# Shaping a minibinder against a polymer-forming cytoskeletal protein

A histidine, whose ring can both accept close packing and form hydrogen bonds, stands out among the largely aliphatic strand residues of this binding site. It belongs to the target, a polymer-forming cytoskeletal protein from Alphaproteobacteria.

Target sequence: MAKLEKNTPNGMSSESVIGSEMEIVGDIKCNGIMRVVGKLEGTINCSELIVEENAKIIGAISADSVSIDGDVTGTIKTEAIEISSNASFSGEVYYARIAIDSGANLEAKLNHDPSGEKARKSVKPAASETDSKPAKTGNPPSDSTG

Starting binder, 63 residues: GSWERLSNGRLRLYQRINGYDLILEVDKYDNWFLYVDGDLIAMANDRQIAMMVYEQEVARLAQ

All structures and outcomes here were computed, so "stronger" and "weaker" describe predicted interface quality, untested by experiment.

Initially, binder Ile41 and Met43 in strand 5 and Asn45 in the following loop made backbone hydrogen bonds with target Ile98 and Ile100. The binder's helix lay against target Ile100, Leu110 and His112. Each design was compared with its parent sequence, the best found up to that point.

## Design 1: M43I

M43I was predicted to be neutral, and the parent sequence stayed. Like methionine, isoleucine in strand 5 paired its backbone with target Ile98 and Ile100 and rested against Ala99. Backbone bonds need no particular side chain, which may explain the tolerance.

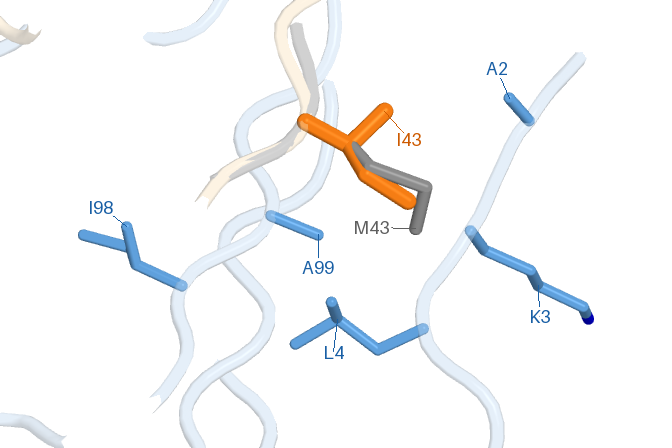
M43I near target Ile98 and Ala99, with the old side chain gray, the new one orange and target residues blue. These views use one predicted model apiece and draw its polar contacts as dashes; the description keeps to bonds found in a majority of the models.

## Design 2: R60Q

With R60Q, predicted binding was much stronger, and this became the parent sequence. The helix arginine had touched and hydrogen-bonded to target His112. Glutamine instead bonded to that residue's backbone and lay against Asn111. The shorter, uncharged amide probably fitted this strand edge better.

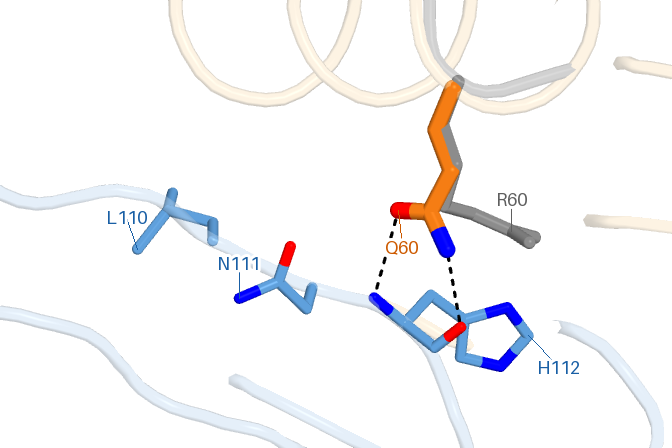
R60Q beside target Leu110, Asn111 and His112.

## Design 3: M52P

M52P was predicted to be strongly deleterious and was discarded. Methionine had only grazed target Leu106 and Leu110, and proline made no lasting contact. Proline lacks the backbone NH a helix needs, so distortion likely mattered more than the lost contacts.

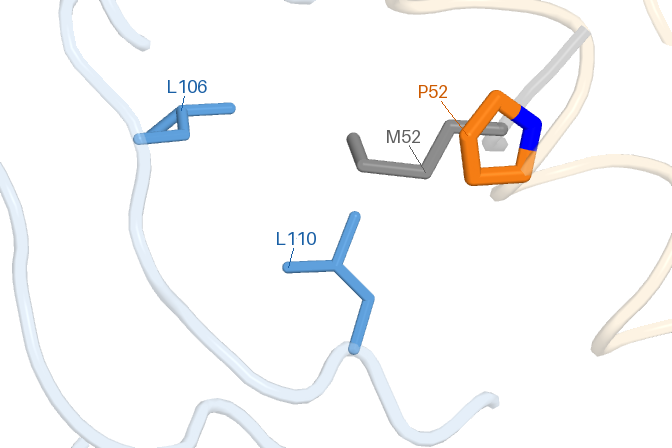
M52P with target Leu106 and Leu110.

## Design 4: N45H

N45H weakened predicted binding, so asparagine stayed. Histidine preserved the loop's backbone bond to target Ile100 and its packing against Asp101, but lost hydrogen bonds to Asp101 and the Ser102 backbone. The ring apparently could not reproduce the amide's geometry.

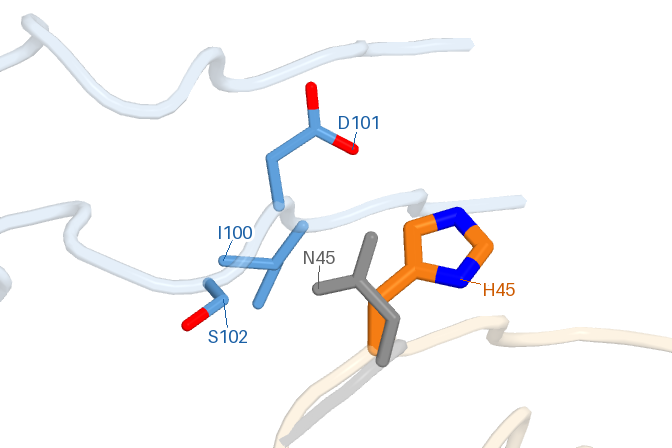
N45H alongside target Ile100, Asp101 and Ser102.

## Design 5: D46Y

Predicted binding was much weaker with D46Y, which was dropped. The loop aspartate had touched and hydrogen-bonded to target Ser102, whereas tyrosine only touched it. A small polar group may suit this loop better than a bulky ring.

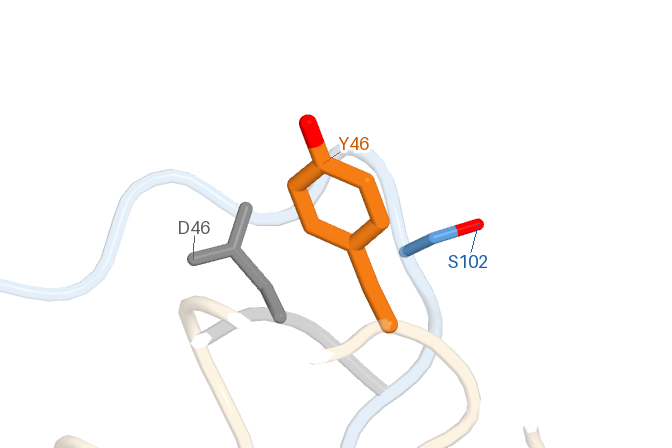
D46Y next to target Ser102.

## Design 6: I41E, D46S, L61P

Together, I41E, D46S and L61P were predicted to be strongly deleterious, and none was kept. The binder could no longer be placed reliably. Possible causes include a charge where Ile41 had met target His112, altered bonding to target Ser102, and a helix proline at position 61, which had lacked stable target contact.

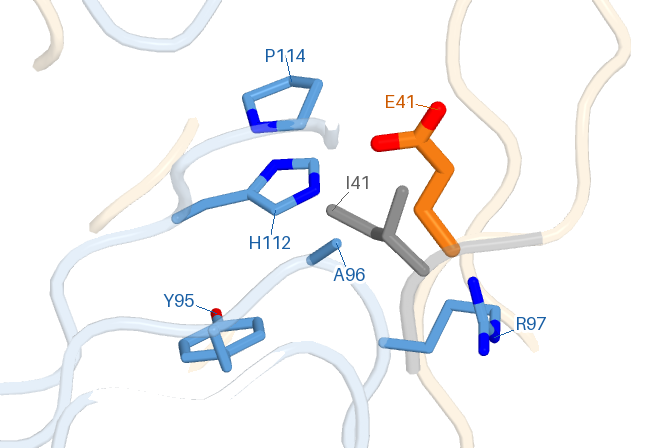
I41E among target Tyr95, Ala96, Arg97 and His112.

## Design 7: Y54R

Y54R strengthened predicted binding and joined R60Q in the parent sequence. Neither residue at this helix position touched the target consistently, so direct contacts do not explain the gain. The binder shifted and its Met52 settled against target Leu110, suggesting an indirect effect.

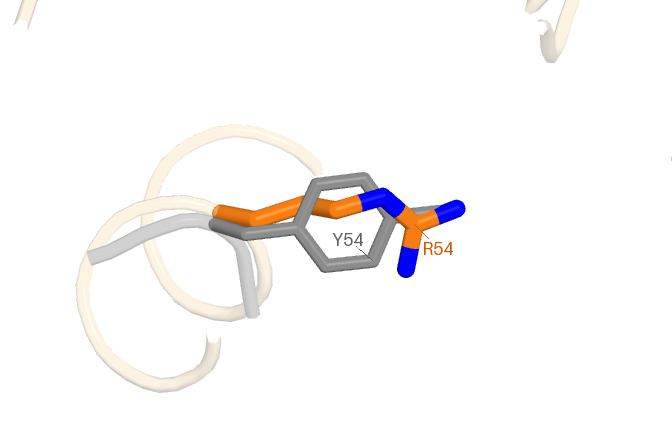
Y54R, with no target residue near enough to show.

## Design 8: A42L

A42L was predicted to be deleterious and was set aside. Alanine in strand 5 had just brushed target Ile98, while leucine pressed against Ile98 and Ile100. Binder Val36 reached target His112, but binder Met52 left Leu110. The added bulk may have displaced the helix.

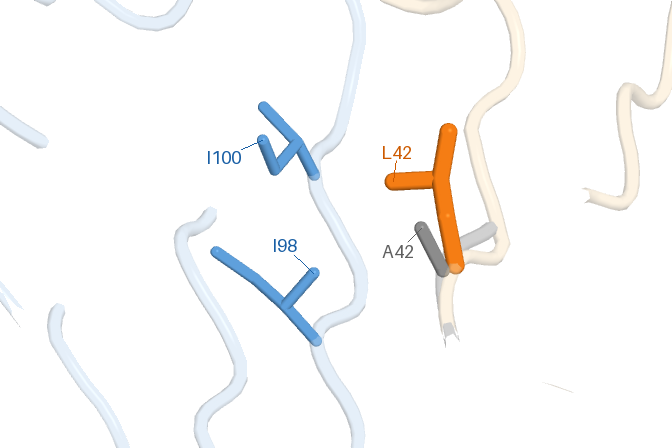
A42L beside target Ile98 and Ile100.

## Design 9: Q56M, E57A, Q60R

Combining Q56M, E57A and Q60R made predicted binding much weaker, and the parent sequence stood. No dependable binding arrangement emerged. The replaced helix residues had hydrogen-bonded along target Ala108, Leu110, Asn111 and His112. Reversing R60Q plausibly contributed, although the three effects cannot be separated.

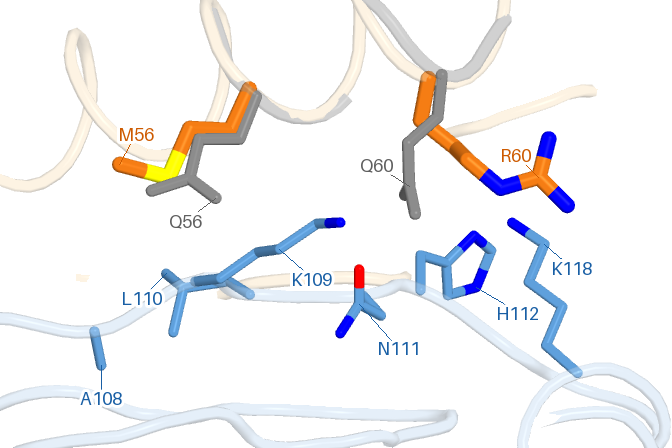
Q60R and Q56M along target residues Ala108 to His112.

## Design 10: K28E, V36L, E57M

K28E, V36L and E57M were jointly predicted to be beneficial, and all entered the parent sequence. In the helix, Met57 gave up glutamate's hydrogen bond to target His112 but kept the packing. Binder Leu36 in strand 4 now grazed that histidine, and binder Gln60 packed against it too. Loop position 28 made no stable contact before or after. A snugger enclosure of the histidine may have helped, but no single change can be credited.

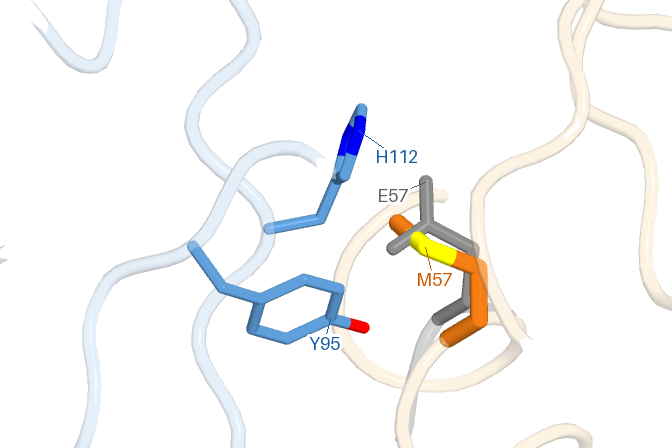
E57M near target Tyr95 and His112.

## Design 11: N45P

N45P gave much weaker predicted binding and was rejected. Proline touched target Ile100 and Asp101 but made none of asparagine's hydrogen bonds, and binder Asp46 lost contact with target Ser102. Without a backbone NH, proline probably cut the strand pairing short.

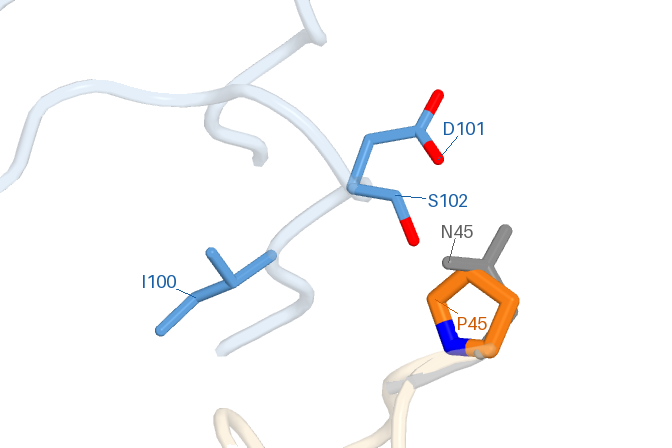
N45P with target Ile100, Asp101 and Ser102.

## Design 12: A42Y

A42Y was predicted to be strongly deleterious, so alanine remained. The modelled complex was too uncertain to assign contacts. Tyrosine presumably needed more room than existed where alanine had skimmed target Ile98.

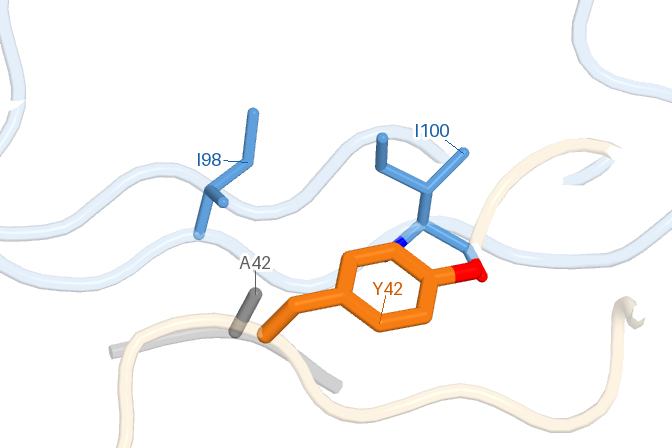
A42Y overlaid on the parent complex, near target Ile98 and Ile100.

## Design 13: I41L

Predicted binding became much weaker with I41L, which was not retained. Leucine kept the backbone bond to target Ile98 and the His112 contact, and also reached Tyr95. These contacts do not explain the loss, though isoleucine's β-branching may support the strand better.

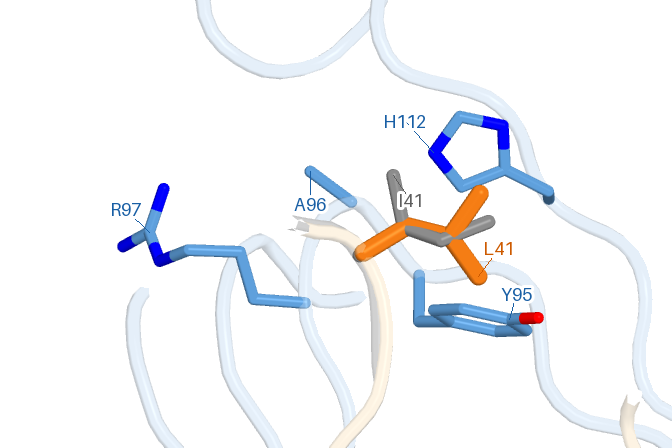
I41L among target Tyr95, Ala96, Arg97 and His112.

## Design 14: M43F, A44M, V53M

The set M43F, A44M and V53M was predicted to be strongly deleterious and was dropped. Both strand positions kept their contacts, while helix residue 53 now reached target Ile100 as well as Leu110. No lost contact accounts for the result, but three larger side chains may have caused crowding.

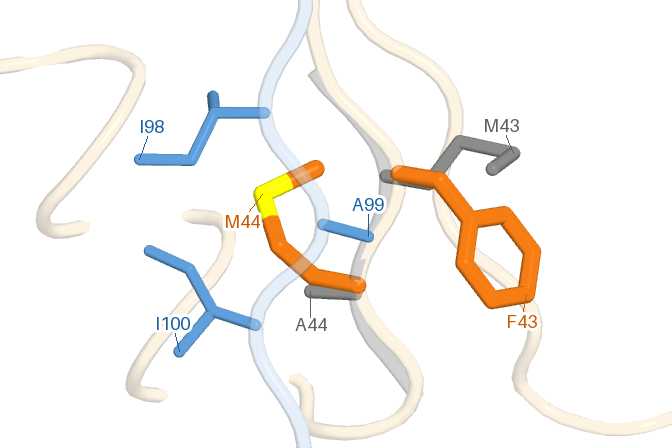
M43F and A44M beside target Ile98, Ala99 and Ile100.

## Design 15: A42I

With A42I, predicted binding was much weaker, and the parent sequence stayed. Isoleucine lay against target Tyr95 and Ile98, where alanine had only brushed the latter. As with leucine, binder Met52 lost target Leu110, again suggesting that bulk here disturbed the helix's seating.

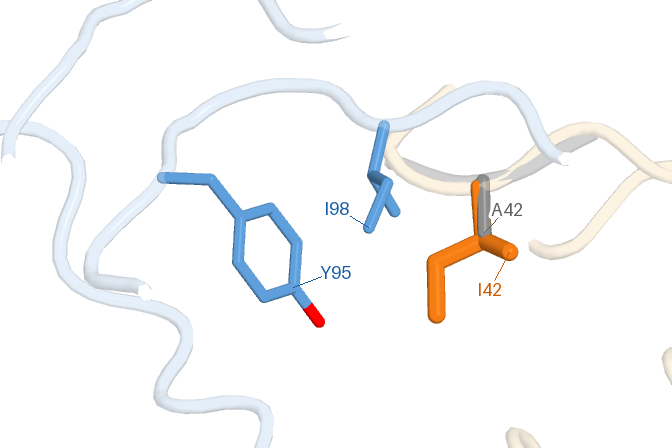
A42I next to target Tyr95 and Ile98.

## Design 16: L36V, M57R, Q60D

L36V, M57R and Q60D together greatly weakened predicted binding and were discarded. All three positions had bordered target His112, and afterwards the binder had no reliable placement. Two new charges and a smaller nonpolar residue may have spoiled the histidine's surroundings.

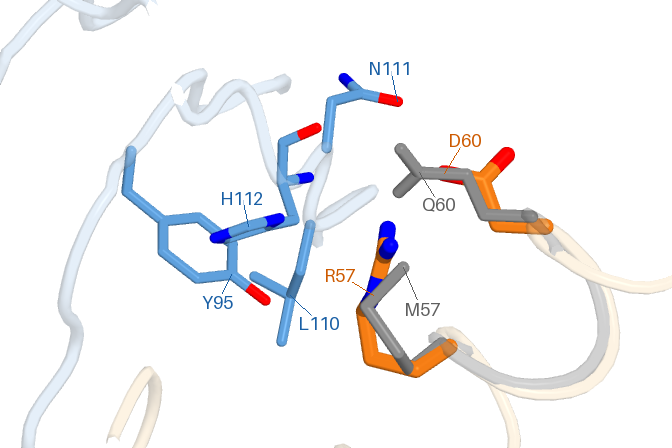
Q60D and M57R near target Tyr95, Leu110, Asn111 and His112.

## Design 17: M43E

M43E left predicted binding about the same and was not adopted. Glutamate retained the backbone bonds to target Ile98 and Ile100 and the Ala99 contact. Even a charge was tolerated, supporting a mainly backbone role for this position.

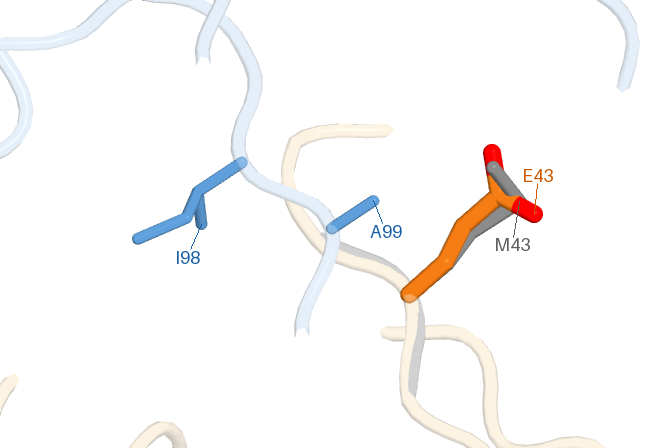
M43E alongside target Ile98 and Ala99.

## Design 18: L36N, N45W, D46Y

The combination of L36N, N45W and D46Y was predicted to be strongly deleterious and was rejected. No trustworthy complex resulted. Large aromatics replaced the small polar residues facing target Asp101 and Ser102, and an amide replaced leucine near His112. D46Y had fared poorly alone and probably contributed.

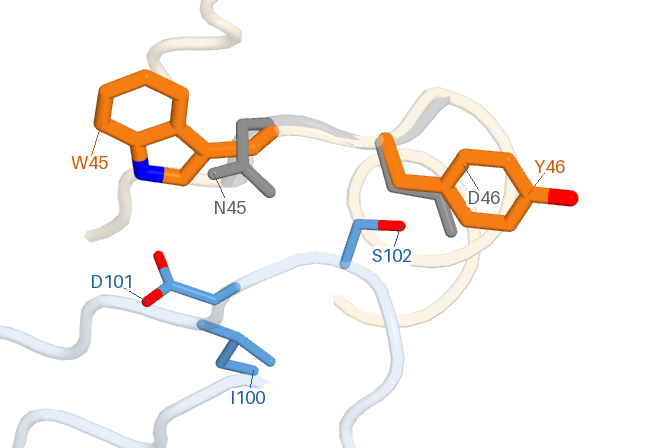
N45W and D46Y with target Ile100, Asp101 and Ser102.

## Design 19: I41G

I41G made predicted binding much weaker, and isoleucine stayed. Glycine held the backbone bond to target Ile98 but lost the His112 contact, while binder Met57 reached target Tyr95. Lost packing and a more flexible strand are both plausible causes.

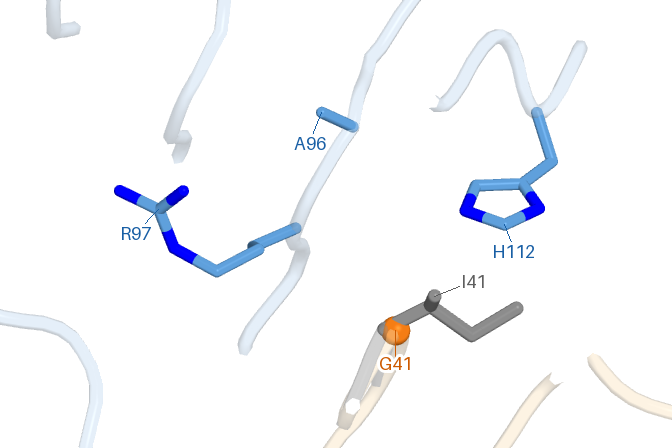
I41G near target Ala96, Arg97 and His112.

## What the target wants from a binder

Design 10 was the best overall, carrying K28E, V36L, Y54R, E57M and R60Q. Its interface was modelled with confidence, and its predicted binding was much stronger than that of the starting binder.

Final sequence: GSWERLSNGRLRLYQRINGYDLILEVDEYDNWFLYLDGDLIAMANDRQIAMMVREQMVAQLAQ

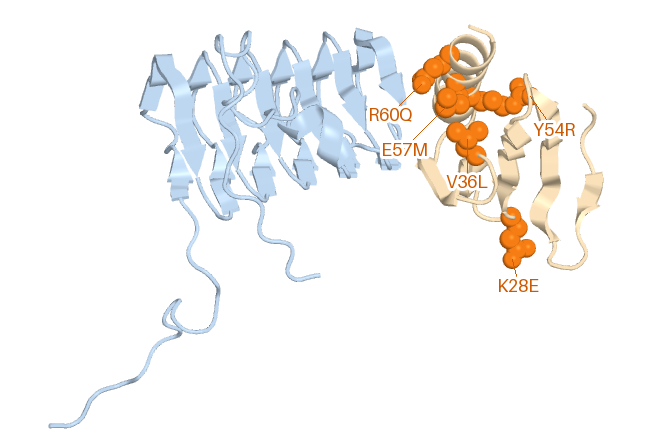
The final complex, with the target pale blue, the binder pale orange and side chains that differ from the start as orange spheres.

The predictions favor a binder strand that pairs with target Ile98 and Ile100 through the backbone of positions 41, 43 and 45. They prefer isoleucine at 41 and a small alanine at 42, while 43 accepted methionine, isoleucine or glutamate. In the loop, compact polar Asn45 and Asp46 suit target Asp101 and Ser102.

Along the binder's helix, the favored model sets nonpolar Ile49 against target Ile100, and Met52 and Val53 against target Leu110. Glutamines at 56 and 60 hydrogen-bond to the target backbone, and binder Ile41, Met57 and Gln60 surround target His112.

The predictions argue against proline in the helix or at 45, aromatic rings at 45 and 46, and extra bulk at 42, even when it adds contacts. New charges around target His112 also warrant caution, although they were tried only alongside other changes.